# Antibody variants against a YgiT-type zinc finger domain-containing protein

The surface this antibody Fv covers on its target, a YgiT-type zinc finger domain-containing protein, runs from one face of a helix across neighbouring strands to a loop near the N-terminus. It combines exposed hydrophobic side chains with many acidic ones.

Target sequence: MKCVICKHGETKEGTTTVTFDRDGMTLVVKDVPAQVCTNCGEDYVDEHVAHEILAIAERMAKSGAQVDVRRYVPGSAMPC

Starting Fv: VH: QVQLVQSGAEVKKPGASVKVSCKASGYNVTDYVINWVRQATGQGLEWMGWMSFSVDFSGYAQKFQGRVTMTRNTSISTAYMELSSLRSEDTAVYYCARLFSKYGFSYDDDDDVWGQGTTVTVSS VL: QSVLTQPPSVSAAPGQKVTISCSGSSSNGRIGPVYWYQQLPGTAPKLLIYSNSNRASGIPDRFSGSKSGTSATLGITGLQTGDEADYYCGTPLPNRLYAYVFGGGTKLTVL

Computed backbone of the complex, before any changes:
């Protein structure tokens, strides 16, 4: 797939780990689908996946949890 | 067309707080995060953190953890950065910016937008 | 300070070429994608180069970027007095969505 960021390279499918640290909260999300551009080195996460991860972080912050390590599961971010 | 317009200059005493606003226009604000960057006179750019319009969540640079809060009001397309317990070292120009594309990691050259800057002066 | 290291200043005469380096530290020998910004006196920064080597819209081709090993380089040829500015590199922090870091900046003087 052509890299949508640099517009010159091709991406390879893989996974990445995304970490958030904020005011005593630590969230680690493993196995996040990512594309890696061989030209520019960008790791990018699709907009929908990024939104789901942000929603997970928001829910964790609102619940008051301090530490969580989890795997990415598609659709796990659905709000109430 | 795409614009970030910041609130006016502030003068504060040590120990006070400041809240800088950043009003976005010309695009769908829920598609992007806003970053905050400051620059003391004659110094380099210092990344402070980011905030999202689409969810109520922000991330902060370690240096500012515990002193900074970044929030938003999506209905008026406005982001806010509040810095508490001000010191003279916090005297700087504060910028809001879009540093990332809607794909979440880097920005497209079509999406590079900086606010005009807000000067905050902390003096006794 | 900054994870990214730049020389504090560089200078060259009009018409000449200058390069500005940006070095990051990493246990894997890897530096992330690098962005370059120009900041003219009294103005907000402006994007020059994105993703190591791509010129932003409207940037003349005498500005170039490259990345090799653990460092990146901004090249400016045909120097003009209007190029006198501060130049910053920046990069997204690995594994931290939307997090970013700037280099310390390089003052370019055109003599």
């Amino acid at each position: 797939m052509k890299c949508v960021i640099c517009k010159h390279g091709e991406t390879k499918e893989g996974t990445t780990t995304v970490t958030f640290d904020r005011d005593g909260m630590t969230l680690v999300v493993k196995d996040v689908p990512a594309q890696v551009c061989t030209n520019c080195g960008e790791d990018y996460v699709d907009e929908h996946v990024a939104h789901e991860i942000l929603a997970i972080a928001e829910r964790m912050a609102k619940s008051g949890a301090q530490v969580d390590v989890r795997r990415y599961v598609p659709g796990s971010a659905m709000p109430c | 067309q795409v614009q970030l317009v910041q609130s006016g200059a502030e003068v504060k005493k040590p120990g006070a707080s400041v809240k800088v606003s950043c009003k976005a226009s010309g695009y769908n604000v829920t598609d992007y995060v806003i970053n905050w960057v400051r620059q003391a006179t004659g110094q380099g750019l210092e990344w402070m953190g980011w905030m999202s319009f689409s969810v109520d969540f922000s991330g902060y640079a370690q240096k500012f953890q515990g002193r900074v809060t970044m929030t938003r009001n999506t209905s008026i397309s406005t982001a806010y950065m509040e810095l508490s317990s001000l010191r003279s070292e916090d005297t700087a120009v504060y910028y809001c910016a879009r540093l990332f594309s809607k794909y979440g990691f880097s920005y497209d050259d079509d999406d590079d937008v900086w606010g005009q800057g807000t000067t905050v002066t902390v003096s006794s | 300070q900054s994870v990214l290291t730049q020389p504090p200043s560089v200078s060259a005469a009009p018409g000449q070429k200058v390069t500005i380096s940006c070095s990051g530290s990493s246990s894997n020998g890897r530096i992330g994608p690098v962005y370059w910004y120009q900041q003219l006196p009294g103005t907000a920064p402006k994007l020059l180069i994105y993703s190591n080597s791509n010129r932003a819209s409207g940037i003349p081709d005498r500005f170039s970027g490259s990345k090799s090993g653990t460092s990146a380089t901004l090249g400016i040829t045909g120097l003009q007095t209007g190029d006198e500015a501060d130049y910053y590199c920046g990069t997204p922090l690995p594994n931290r969505l939307y997090a970013y870091v700037f280099g310390g900046g390089t003052k370019l003087t055109v003599l």

Nothing was measured in a lab: structures and effects alike come from a predictive model. Antibody residues carry H: or L: for the heavy or light chain, and target residues have no prefix. Numbering is sequential along each chain and follows no antibody scheme. Each step is made on, and compared with, the baseline, the best design so far.

## Step 1: H:S106Y

H:S106, in CDR-H3, hydrogen-bonds to E42. The swap to tyrosine is predicted to be neutral, so the baseline stays. The ring lies against V4, I5 and Y44, but E42 loses its bonds to this position and to L:S51. Added packing may simply offset lost polar contacts.

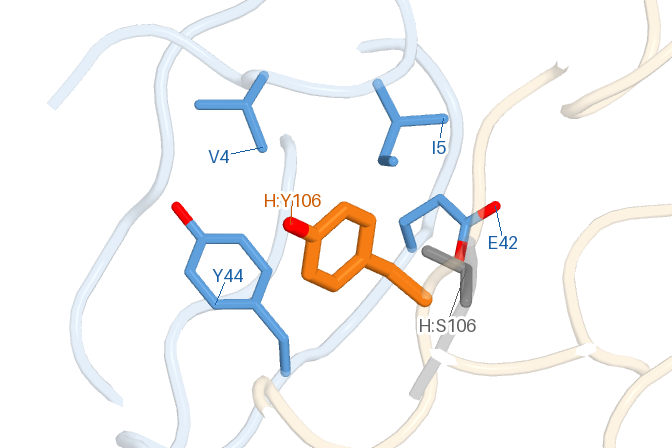
H:S106Y beside V4, I5, E42 and Y44, with the old side chain gray, the new one orange and target residues blue. Each close-up shows one of several predicted models, with close polar atoms joined by dashes; the description keeps to bonds found in a majority of the models.

## Step 2: H:F57V, L:N95M, L:Y98A

H:F57, in CDR-H2, sits among F20, R22, M25, A57, E58 and A61. In CDR-L3, L:N95 bonds to T16 and the T19 backbone, and L:Y98 touches L54.

Together the swaps are predicted to impair binding severely. The model finds no reliable arrangement, so new contacts cannot be read. Shrinking two aromatics probably strips away hydrophobic packing.

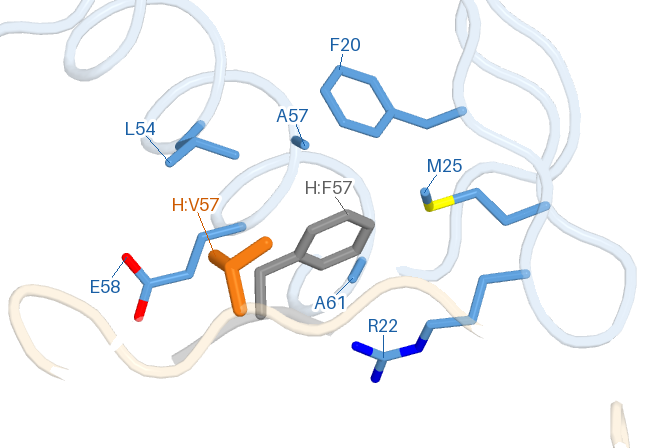
H:F57V laid onto the earlier pose, among F20, R22, M25, A57, E58 and A61.

## Step 3: H:V55L, H:D56K, H:Y103V, H:D108Y

H:V55 rests on L54 and E58, and H:D56 bonds through its backbone to E58 despite their shared charge. H:Y103 contacts V4, which H:D108 only grazes.

This variant is far less likely to bind, by the model. Lysine near E58 looks attractive on charge alone, but without a trustworthy pose the loss goes unexplained.

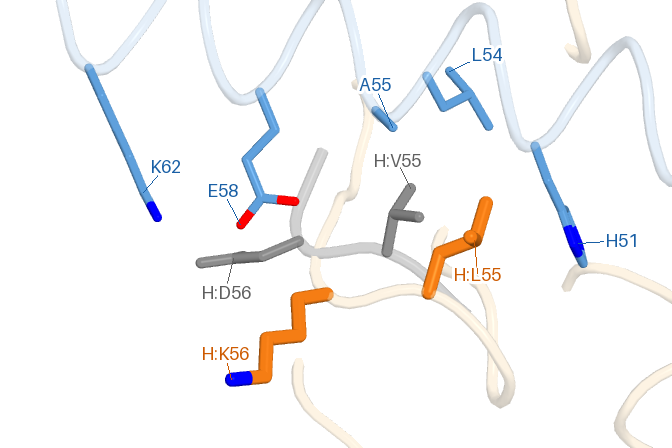
H:V55L and H:D56K near H51, L54, A55, E58 and K62.

## Step 4: H:S54Y

H:S54, in CDR-H2, hardly reaches H51 on the target helix. Tyrosine is predicted to improve binding and enters the baseline. Its ring lies against H51 and L54, probably bridging a gap that serine leaves open. That seems to outweigh the packing lost between H:Q65 and R22 and between L:L97 and L54.

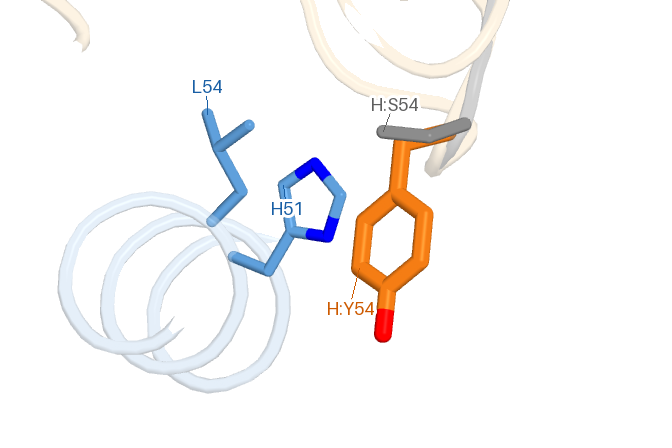
H:S54Y beside H51 and L54.

## Step 5: H:K102R, H:Y103M, L:L97A

In this baseline H:K102 brushes E47, H:Y103 pairs backbone to backbone with V45, and L:L97 leans on F20. The set is predicted to strengthen binding greatly, and all three swaps carry forward.

H:R102 forms a salt bridge with D43, touches E42 and takes over the V45 backbone bond. H:M103 settles against V18, V45 and A50, while L:A97 keeps F20 and pairs with the T19 backbone. H:Y107 also reaches V4 and I5. CDR-H3 appears to reseat, matching charge to acid and a nonpolar side chain to a nonpolar patch, though no single swap can be credited.

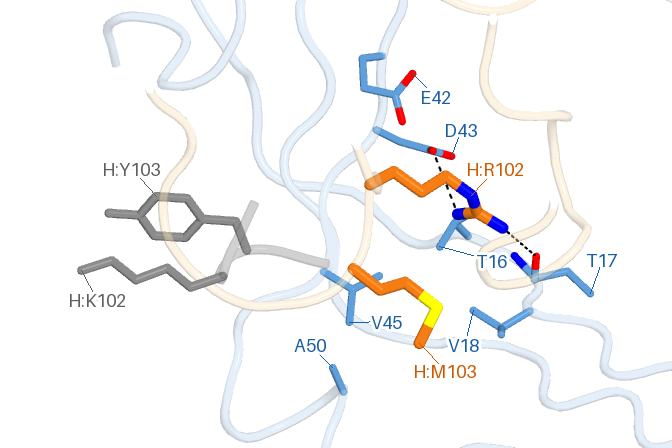
H:K102R and H:Y103M near V18, E42, D43, V45 and A50, with the old binder laid onto the new pose.

## Step 6: H:D31S, H:S58A, H:M103Y, L:A33 for L:P33

H:D31 sits near the equally negative E47, and H:S58 bonds to R22 through both side chain and backbone. H:M103 covers V18, V45 and A50, and the proline removed by L:P33A touches E42. The combination is predicted to be beneficial and becomes the baseline.

H:S31 now hydrogen-bonds to E47. H:A58 keeps the backbone bond, H:Y103 keeps V18 and V45, and L:A33 makes little contact. Relief of repulsion at E47 is a plausible reason, but it is not tested alone.

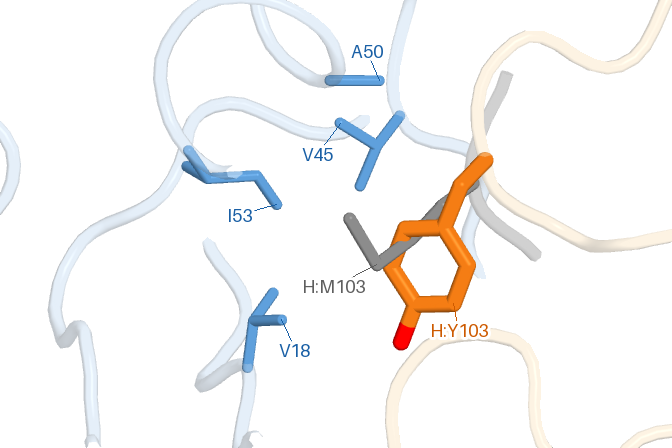
H:M103Y beside V18, V45, A50 and I53.

## Step 7: H:T30N, H:W50Y, H:V55H, H:A58E

The backbones of H:T30 and H:A58 bond to H51 and R22, respectively. H:W50 covers F20 and L54, and H:V55 meets L54, A55 and E58. These swaps are predicted to weaken binding sharply.

Both backbone bonds survive, and H:H55 adds hydrogen bonds to H51 and E58, but H:Y50 leaves L54 and only skims F20. New polar contacts may be poor compensation for the tryptophan's broad face, and H:E58 adds acid against an acidic target.

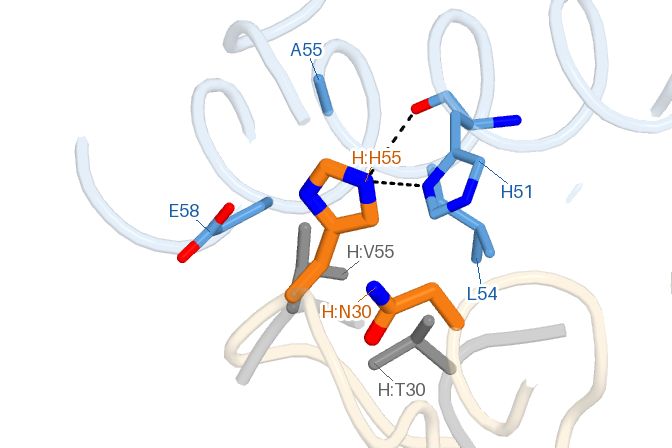
H:V55H and H:T30N beside H51, L54, A55 and E58.

## Step 8: H:G104P, L:N54Q, L:Y98F, L:Y100V

H:G104 pairs with the V45 backbone, L:N54 touches K7, and L:Y98 lies on F20 and L54. L:Y100 has no lasting target contact. By the model, the variant is less likely to bind.

L:Q54 and L:F98 keep their partners, and L:V100 stays off the target. H:P104, lacking an amide hydrogen, loses the V45 bond and touches E47. That is a visible change, but indirect effects within CDR-L3 could matter as much.

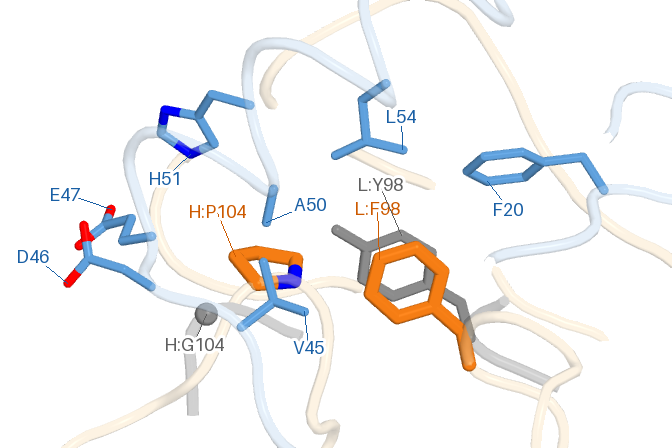
H:G104P and L:Y98F near F20, V45, E47 and L54.

## Step 9: H:Y54S, H:F57L, H:R102K, H:Y107D

H:Y54 rests on H51, H:F57 fills its site between strand and helix, H:R102 bridges to D43, and H:Y107 covers M1 and V4. Replacing them is predicted to be strongly deleterious.

H:K102 preserves the salt bridge, but H:L57 retains only R22 and A57, and H:S54 and H:D107 scarcely reach the target. Lost aromatic packing is the likely cost.

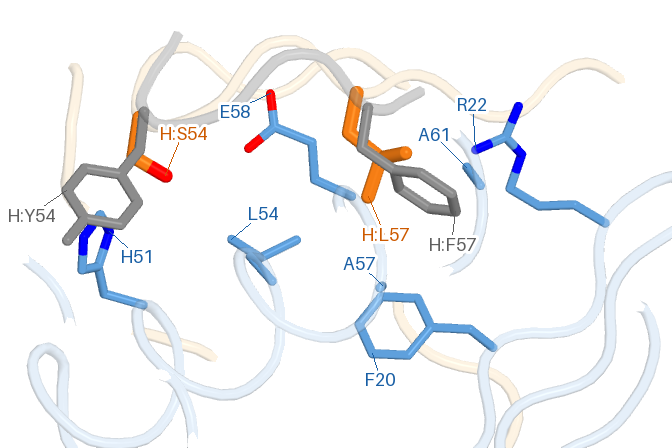
H:F57L and H:Y54S near F20, R22, H51, L54 and A57.

## Step 10: H:V55I, H:D56K, H:Y107I

H:V55 contacts L54, A55 and E58, the H:D56 backbone bonds to E58, and H:Y107 lies on M1 and V4. The swaps are predicted to impair binding greatly.

H:I107 keeps the same partners, but H:I55 loses A55, H:K56 loses the backbone bond, and H:F57 slips off E58. The exact fit of CDR-H2 against the helix seems to matter more than complementary charge.

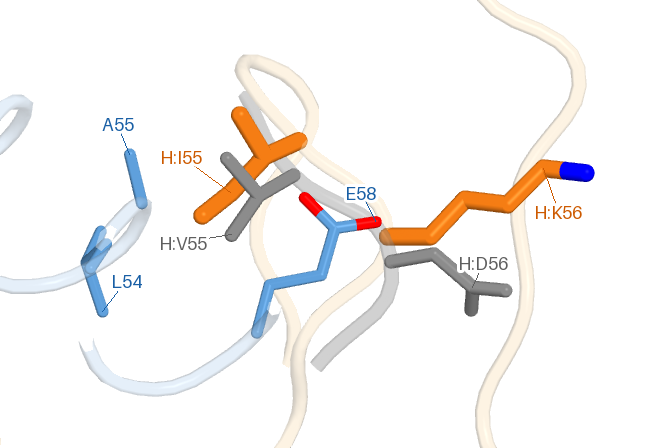
H:V55I and H:D56K beside L54, A55 and E58.

## Step 11: H:D56N, L:N54D, L:Y98N

H:D56 holds its charge close to E58, L:N54 touches K7, and L:Y98 covers F20 and L54. This set is predicted to weaken binding.

The electrostatics look better: H:N56 keeps the backbone bond without repulsion, and L:D54 forms a salt bridge with K7. However, L:N98 loses hold of the target, so uncovering F20 and L54 probably outweighs both gains.

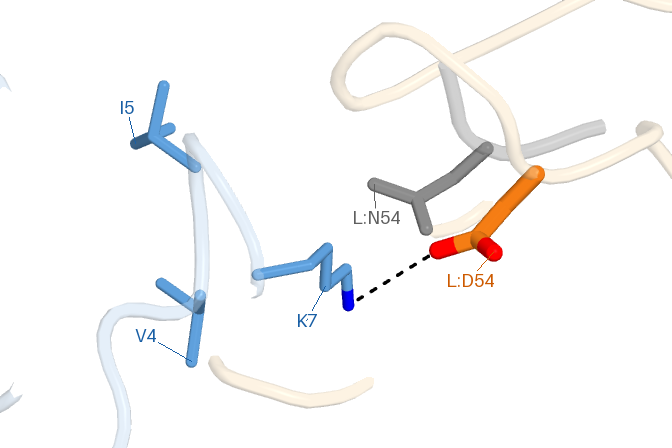
L:N54D near V4, I5 and K7.

## Step 12: H:R102K, H:G104P, L:N54Q

H:R102 bridges to D43, both it and H:G104 bond to the V45 backbone, and L:N54 meets K7. The result is predicted to be neutral, leaving the baseline unchanged.

H:K102 bridges to E42 and D43, H:P104 touches D46 and E47, and L:Q54 grazes K7. H:F105 now supplies a V45 backbone bond, so the loop apparently adapts. This points toward L:Y98F or L:Y100V for the loss in step 8, unless lysine is compensating here.

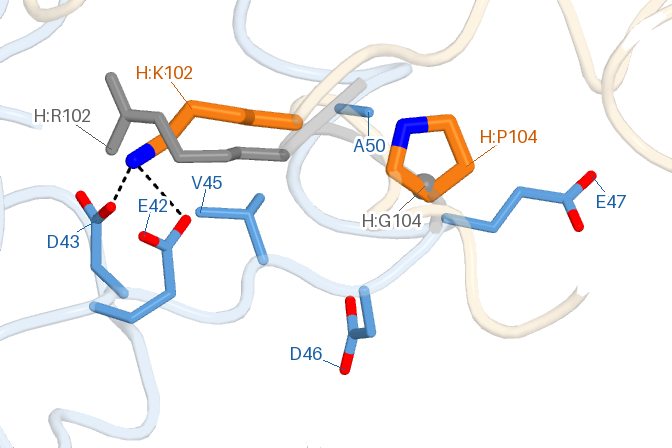
H:R102K and H:G104P near E42, D43, V45, D46 and E47.

## Step 13: H:Y107R

H:Y107 lies against M1 and V4. With arginine, the design is about as likely to bind, by the model, and tyrosine stays. H:R107 still contacts V4 and adds hydrogen bonds to the V4 backbone and to K7. Its long side chain can presumably stand in for the ring.

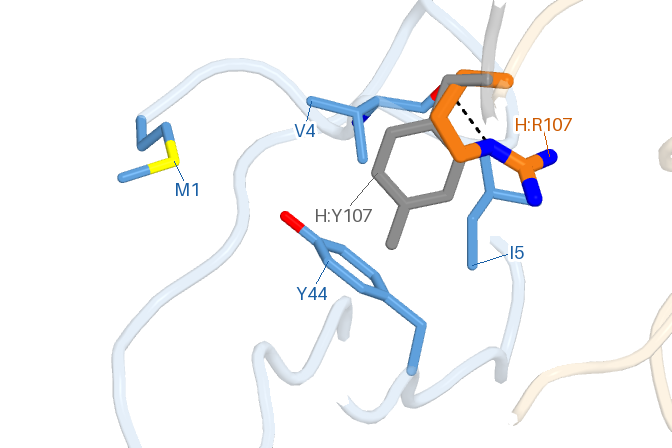
H:Y107R near M1, V4, I5 and Y44.

## Step 14: H:S52Y, H:G59R, H:Y103R, L:I31V

H:S52 touches L54, and H:Y103 covers V18 and V45. L:I31 skims E42, while H:G59 has no consistent partner. The swaps are predicted to be highly deleterious.

No dependable pose emerges. Crowding at H:Y52, or the charge of H:R103 on a hydrophobic patch, could be responsible, but both are conjecture.

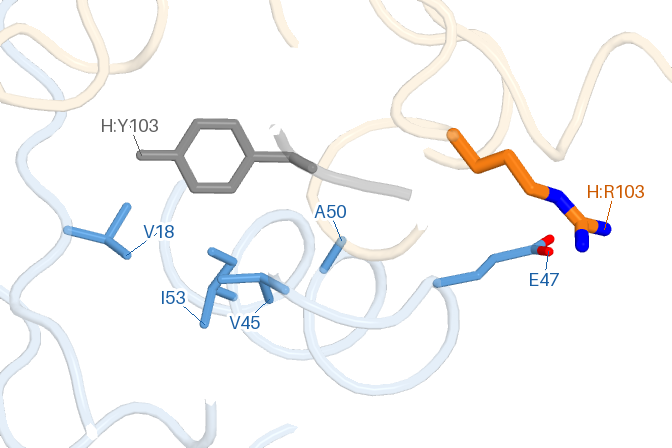
H:Y103R laid onto the earlier pose, near V18, V45, E47, A50 and I53.

## Step 15: H:D56K, H:F57Y, H:R102H, L:A33Y

H:D56 bonds to E58, H:F57 nestles between F20, M25 and the helix, H:R102 pairs with D43, and L:A33 brushes I5 and E42. The model makes this variant much less likely to bind.

Its placement is too uncertain to assign contacts. Histidine is usually uncharged and would replace arginine poorly, and a hydroxyl may not suit the H:F57 site. H:D56K again accompanies a large loss.

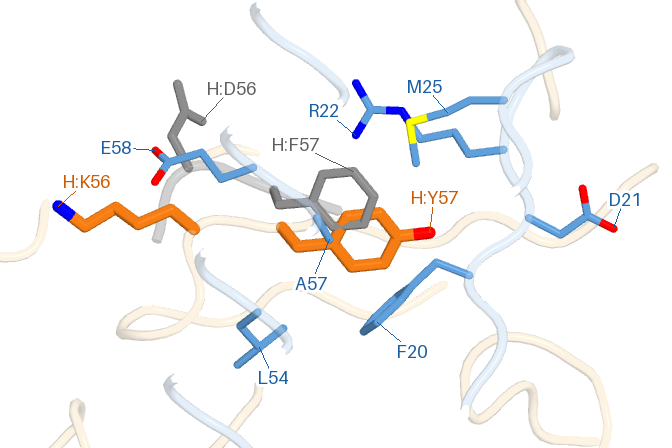
H:F57Y and H:D56K laid onto the earlier pose, near F20, R22, M25, A57 and E58.

## Step 16: H:Y54G

H:Y54 rests against H51. Removing its side chain is predicted to impair binding. Glycine hardly touches H51, and the backbone bonds from H:T30 to H51 and from H:D56 to E58 disappear. Taken with step 4, this suggests that the ring both packs and steadies its neighbours.

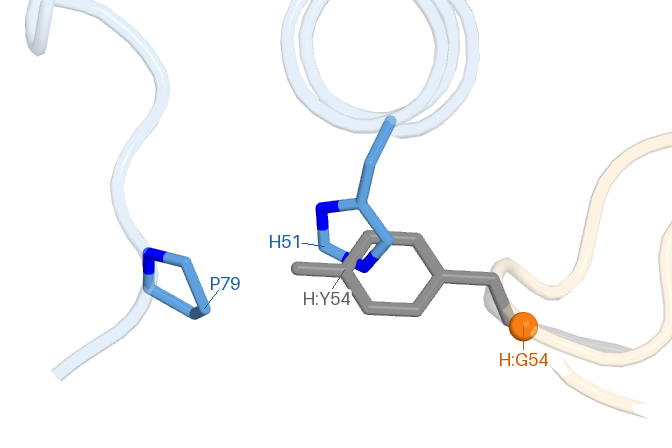
H:Y54G near H51 and P79.

## Step 17: H:A58W, L:G32K, L:A33F, L:A97N

H:A58 bonds through its backbone to R22, L:G32 and L:A33 graze E42, and L:A97 pairs with T19 while touching F20. Enlarging all four is predicted to weaken binding.

H:W58 trades its bond for packing against R22, and L:N97 keeps T19 but exchanges F20 for V18. L:F33 reaches C40, G41 and E42, whereas L:K32 finds no steady partner. The bulk may displace CDR-H2, since H:V55 loses A55 and H:F57 loses E58.

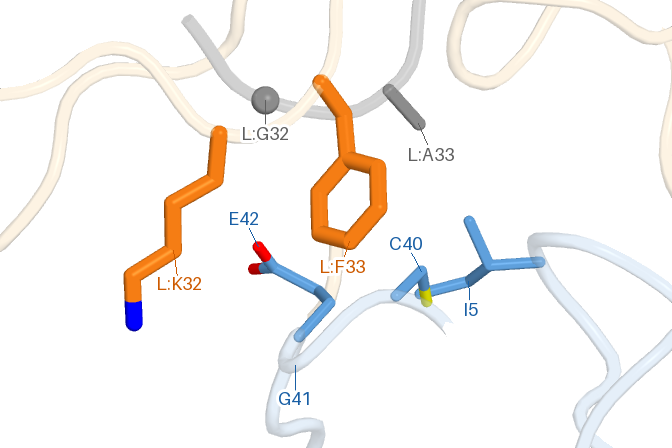
L:A33F and L:G32K near I5, C40, G41 and E42.

## The final design and what the target wants

The best design is that of step 6, predicted to bind far better than the start. It carries H:D31S, H:S54Y, H:S58A, H:K102R, L:P33A and L:L97A, with H:Y103 restored.

Final Fv: VH: QVQLVQSGAEVKKPGASVKVSCKASGYNVTSYVINWVRQATGQGLEWMGWMSFYVDFAGYAQKFQGRVTMTRNTSISTAYMELSSLRSEDTAVYYCARLFSRYGFSYDDDDDVWGQGTTVTVSS VL: QSVLTQPPSVSAAPGQKVTISCSGSSSNGRIGAVYWYQQLPGTAPKLLIYSNSNRASGIPDRFSGSKSGTSATLGITGLQTGDEADYYCGTPLPNRAYAYVFGGGTKLTVL

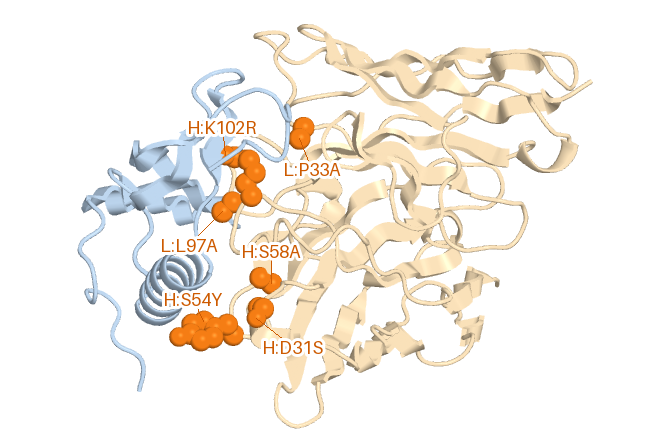
The final complex, with the target pale blue, the binder pale orange and side chains that differ from the start as orange spheres.

The predictions favor aromatic cover around F20 and L54, from H:W50, H:F57 and L:Y98, with a compact H:V55 against the helix. They also favor H:Y54 on H51, the only gain isolated by single swaps.

Along the acidic stretch, they favor a positive residue facing D43, such as H:R102, and a neutral polar one facing E47, such as H:S31. V18 and V45 suit a large, mostly nonpolar partner like H:Y103 or H:M103. Backbone bonds to T19, R22, V45 and E58 appear to locate the loops, with small side chains at H:A58 and L:A97. The site facing V4 accepts either H:Y107 or H:R107.

The predictions argue against shrinking the central aromatics, enlarging H:V55 or introducing H:D56K, although that evidence comes from combined swaps. On this surface, an added salt bridge or hydrogen bond is not expected to repay lost packing on F20 and L54.